Reading the interface between a nanobody and a bacterial endonuclease

The surface this nanobody covers on its target, a bacterial endonuclease, takes in exposed strands, parts of the neighbouring helices and the C-terminal tail. It mixes hydrophobic side chains with charged ones. Nothing here is measured in a lab: the structures are modelled, and each outcome is a computed judgement of the interface.

Target sequence: MFYVYVLQSLKNGRLYTGSTNNLERRLSEHNAGQSKYTKHTAPFELVYKEVYNTRVDAFKREMFLKTGKGRDEIKKLLQAAVIQW

Starting nanobody: QVQLVESGGGLVQPGGSLRLSCAASGSIPGILTMGWYRQAPGEQRESVASMLSDGDTNYADSVKGRFTISRDNAKNTVALQMNSLKPEDTAVYYCHARVFLRGRFYHYWGQGTQVTVSS

Numbering runs sequentially along each chain and follows no antibody scheme. Every edit is in the nanobody, and each variant is compared with the baseline, meaning the best design up to that point.

M34→Q, in CDR1, is predicted to bind more tightly and becomes the baseline. Both side chains lie against the target's terminal W85, but the surroundings shift. That tryptophan leaves nanobody M51 and its hydrogen bonds with the I31 and L32 backbone, and meets framework residues L4 and A24, while nanobody S27 hydrogen bonds to target Q84. The gain may come from this reseating of the tail.

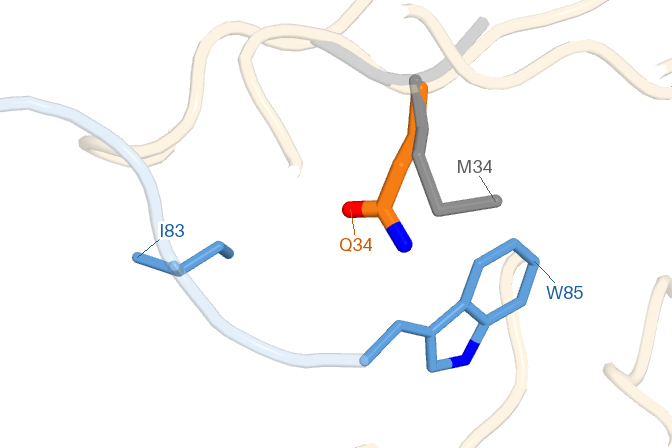
M34→Q beside target I83 and W85, with the old side chain gray, the new one orange and target residues blue. Dashes in these pictures mark polar contacts in a single prediction; only those that persist from model to model count as bonds in the text.

G30→A in CDR1, together with R102→M in CDR3, is predicted to diminish binding sharply. The model no longer places the nanobody reliably. G30 makes a backbone hydrogen bond with target I83, whereas R102 only grazes target Q79. That makes the glycine the likelier cause, though the pair cannot separate them.

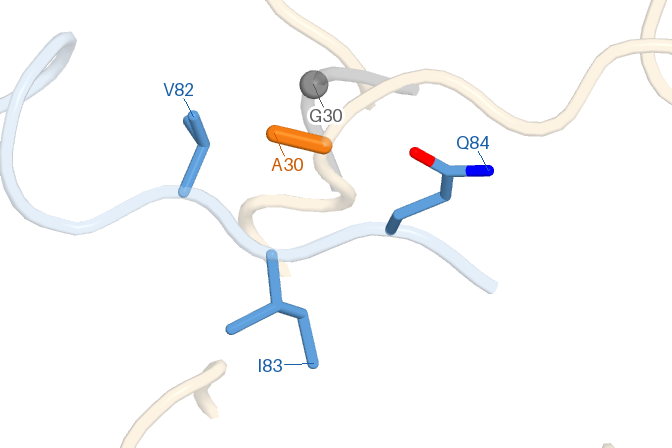
G30→A, overlaid on the earlier pose, near target V82, I83 and Q84.

With N58→T in CDR2 and L101→V in CDR3, predicted binding is essentially unchanged, so the baseline stays. Threonine sits more closely against target L27 than asparagine does, and either residue at 101 just brushes target Q79. These look like tolerant positions at the rim.

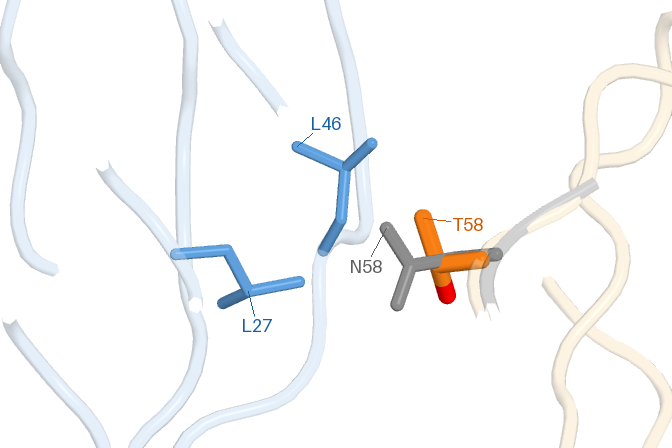
N58→T with target L27 and L46.

T33→S, in CDR1, underperforms badly in silico and is dropped. Threonine lightly touches target E45, L46 and V47, while serine reaches only E45. Such light contacts hardly explain the size of the loss. Threonine's branched side chain may also help hold the loop in shape.

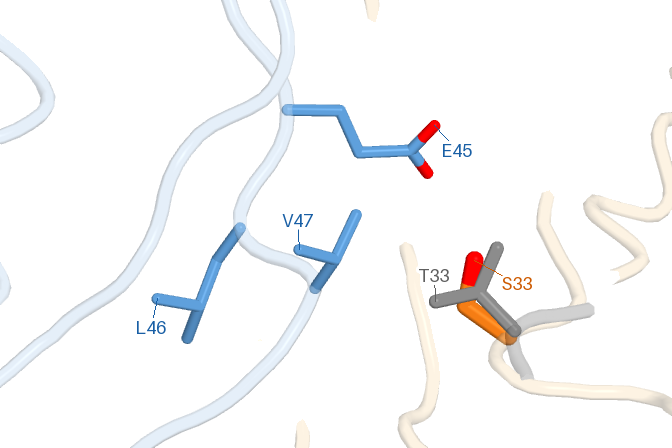
T33→S beside target E45, L46 and V47.

The CDR1 pair L32→F and T33→G is predicted to bind far more weakly and is also discarded. No dependable pose emerges. L32 normally nestles among target V47, L78 and V82, where a rigid ring may not fit, and glycine removes the threonine side chain altogether. Either could be responsible.

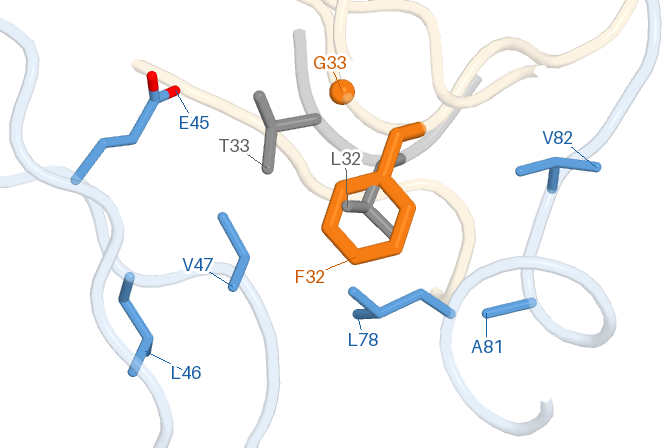
L32→F and T33→G with target E45, L46, V47, L78, A81 and V82.

For G30→I alone, predicted binding is greatly reduced, and glycine stays. Again the complex cannot be modelled with confidence. Glycine allows backbone angles and close approaches that other residues resist, and its pairing with target I83 probably depends on that. This would also fit the alanine variant.

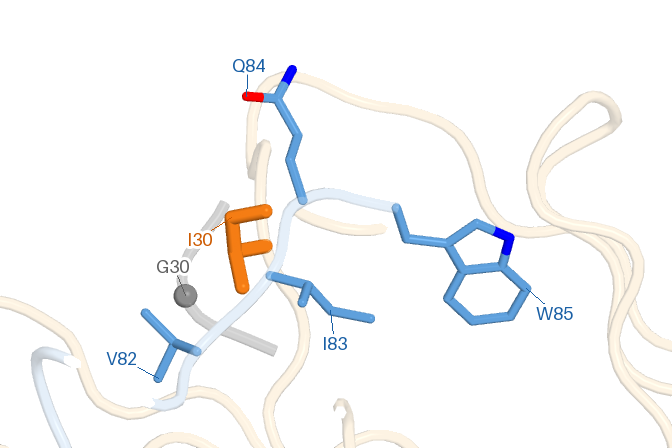
G30→I, overlaid on the earlier pose, along target V82, I83, Q84 and W85.

T33→L is predicted to bind more weakly and is not kept. Leucine presses on target E45, which gains a hydrogen bond from nanobody H96, but nanobody R98 leaves target V47 and nanobody D61 loses its hydrogen bond to target S28. The larger side chain seems to nudge the interface out of place.

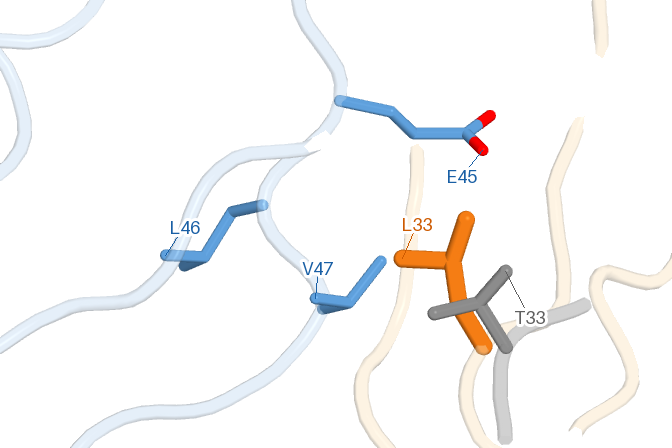
T33→L next to target E45, L46 and V47.

L32→V underperforms in silico, leaving the baseline as it is. The shorter valine holds on to target V47 but falls short of L78 and V82. Nanobody S53 picks up target V82, apparently without making up the difference. Leucine's reach seems necessary to span this hydrophobic patch.

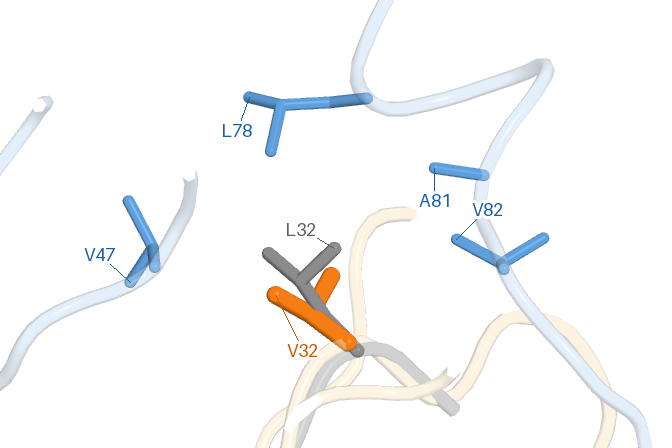
L32→V among target V47, L78, A81 and V82.

In CDR2, S50→N with D56→Y is predicted to boost binding, and both edits enter the baseline. Where serine skims target E45, asparagine rests on it and hydrogen bonds to the target's L46 backbone. Tyrosine gives up aspartate's salt bridge to target K49, but lies across L23, L46 and K49. Nanobody L52 and N58 also settle onto target Y48 and L27, respectively. The credit cannot be divided from this variant alone.

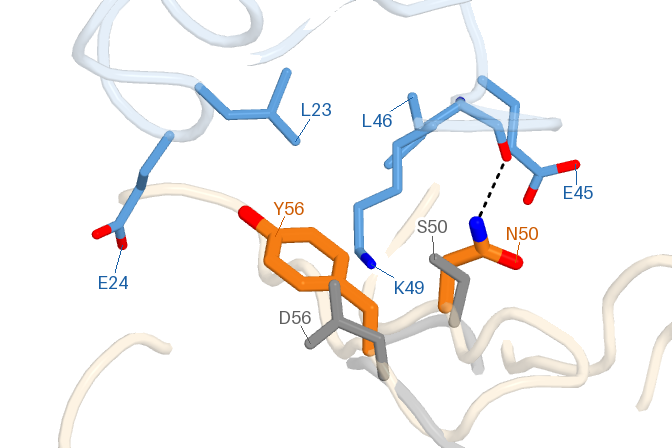
D56→Y and S50→N with target L23, E24, E45, L46 and K49.

The reversion Y56→D, with N50 retained, is predicted to bind much more weakly, so tyrosine stays. The salt bridge to target K49 returns, but the contacts with target L23 and L46 go, as does N50's hydrogen bond to the L46 backbone. Position 56 clearly matters in this background. A carboxylate may be ill suited to a spot beside two leucines and the target's acidic E24.

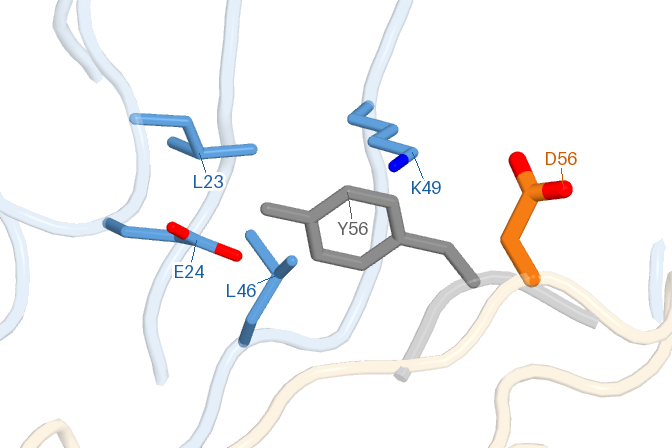
Y56→D near target L23, E24, L46 and K49.

L52→R, in CDR2, reduces predicted binding severely and is rejected. The model finds no convincing arrangement for the complex. Leucine lies along target L46, V47 and Y48, so arginine would probably force a long, charged side chain onto a largely nonpolar stretch, close to the like charge of target K49.

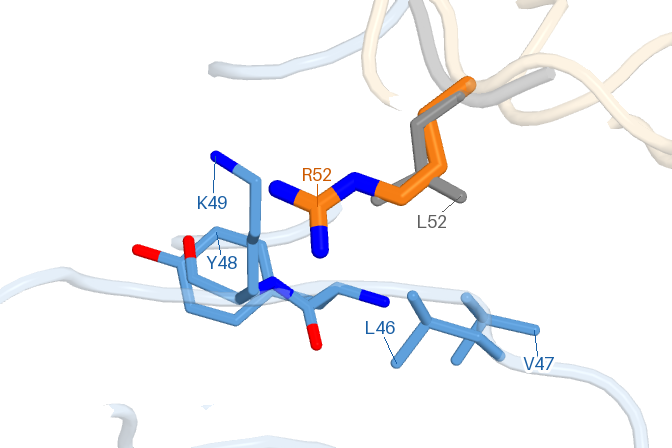
L52→R, overlaid on the earlier pose, against target L46, V47, Y48 and K49.

Going back with Q34→M leaves predicted binding about the same, and the baseline keeps glutamine. Methionine still touches target W85, which trades nanobody L4, A24 and I28 for R71. Glutamine's earlier advantage evidently depends on context, perhaps mattering less once CDR2 has its new contacts.

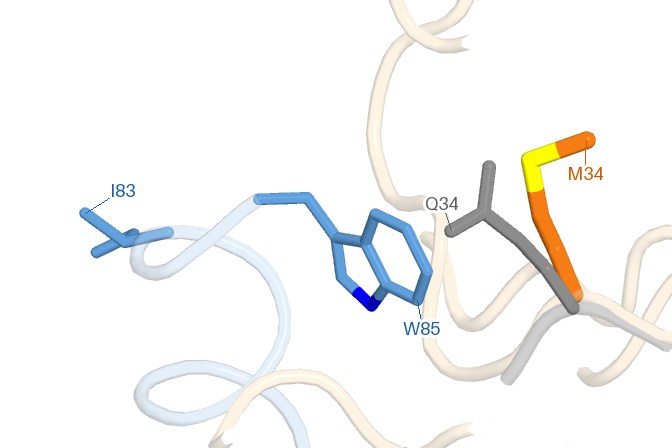
Q34→M with target I83 and W85.

R98→N, in CDR3, outperforms the baseline in silico and replaces it. Asparagine keeps the hydrogen bond to target Q8 but gives up arginine's salt bridge to target E45 and its contact with V47. Nanobody T33 now hydrogen bonds to E45, and nanobody H107 to Q8, although N50 loses its bond to the target backbone. Removing the bulky arginine plausibly lets these shorter polar groups close in.

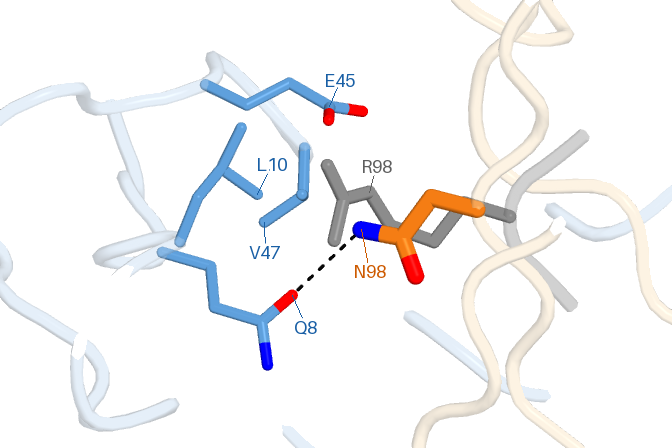
R98→N with target Q8, L10, E45 and V47.

Combining T33→L and Y56→D is predicted to diminish binding drastically, and neither is adopted. Residue 33 leaves target E45 and V47 for L10, while residue 56 abandons target L23, L46 and K49 for a salt bridge with K11. Nanobody L52 also comes off target L46 and V47. Such different partners suggest that the whole nanobody has slipped.

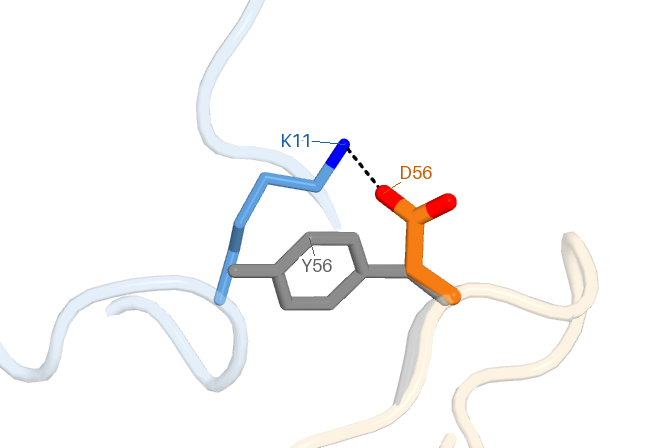
Y56→D beside target K11, with the old binder laid onto the new pose.

S53→G, in CDR2, makes no real difference to predicted binding and is not carried forward. Serine hydrogen bonds to the backbone of target A81 and leans on I83, which glycine only brushes. That hydrogen bond appears dispensable.

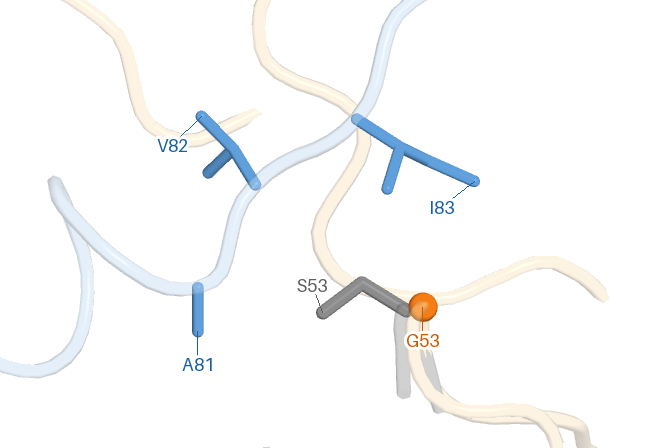
S53→G near target A81, V82 and I83.

With I31→V in CDR1 and Y56→T in CDR2, predicted binding holds steady, so the baseline stands. Valine preserves the backbone pairing and side-chain contact with target I83 but no longer reaches W85. Threonine loses the target's L23 and L46 yet hydrogen bonds to K49, and the backbone of nanobody Y59 bonds to target E24. Unless the two edits offset each other, position 56 needs no aromatic ring, and aspartate's charge may be the real trouble there.

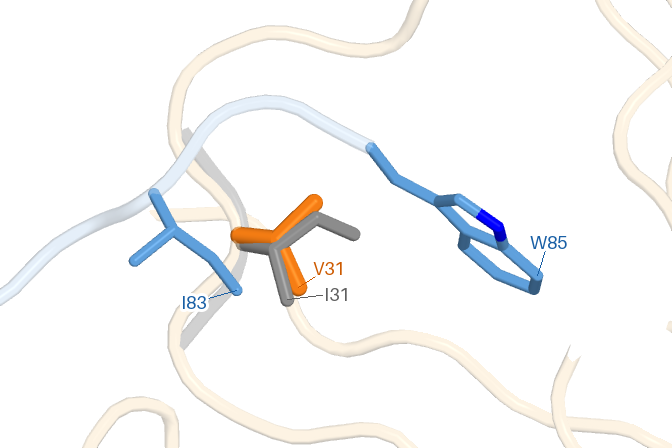
I31→V beside target I83 and W85.

T33→H in CDR1, paired with F105→T in CDR3, is predicted to bind far more weakly and is set aside. The pose becomes too uncertain to read. Histidine is bulky for threonine's place against target E45 and V47, and phenylalanine's ring normally covers target Q8, L15 and L78. Either loss might be enough.

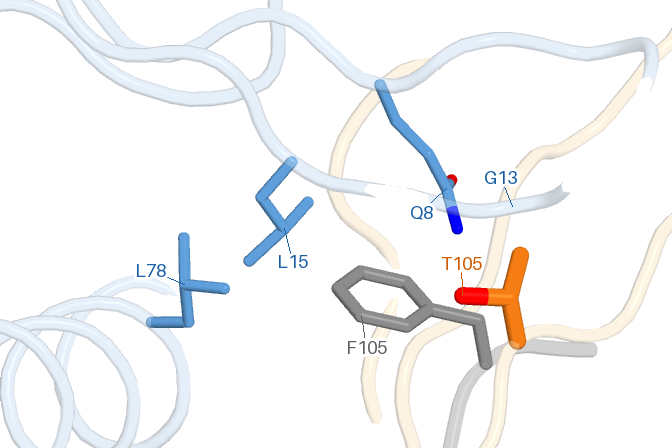
F105→T, overlaid on the earlier pose, with target Q8, G13, L15 and L78.

The best design overall carries M34→Q, S50→N, D56→Y and R98→N. It is predicted to bind much more tightly than the starting nanobody, with a confidently modelled interface.

Final nanobody: QVQLVESGGGLVQPGGSLRLSCAASGSIPGILTQGWYRQAPGEQRESVANMLSDGYTNYADSVKGRFTISRDNAKNTVALQMNSLKPEDTAVYYCHANVFLRGRFYHYWGQGTQVTVSS

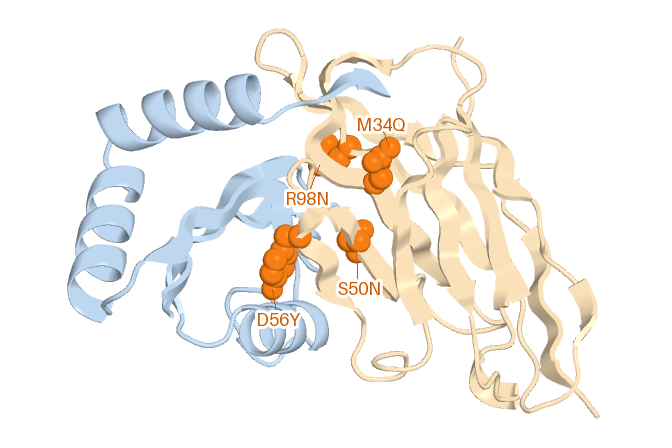
The final complex, target pale blue and nanobody pale orange, with side chains that differ from the start as orange spheres.

For this target, the predictions favor a CDR1 that pairs its backbone with the tail at I83 and W85, while CDR1 and framework side chains enclose the tryptophan. On the nanobody, that means glycine at 30, leucine at 32 to reach target L78 and V82, and threonine at 33 against target E45 and V47. Glutamine and methionine both serve at 34 once CDR2 is edited.

Along the target's L46 to K49 stretch, the predictions favor leucine at nanobody position 52 and an uncharged residue at 56, with tyrosine best supported. At 98, asparagine facing target Q8 is preferred to arginine. Nanobody F100 and F105 cover the area around target L78, though neither is tested alone, and positions 53, 58 and 101 look forgiving.

The things to avoid are a side chain at 30, a shorter one at 32, a smaller or bulkier replacement for T33, arginine at 52 and aspartate at 56. A salt bridge is not worth keeping for its own sake here, since the models prefer neutral residues at both 56 and 98.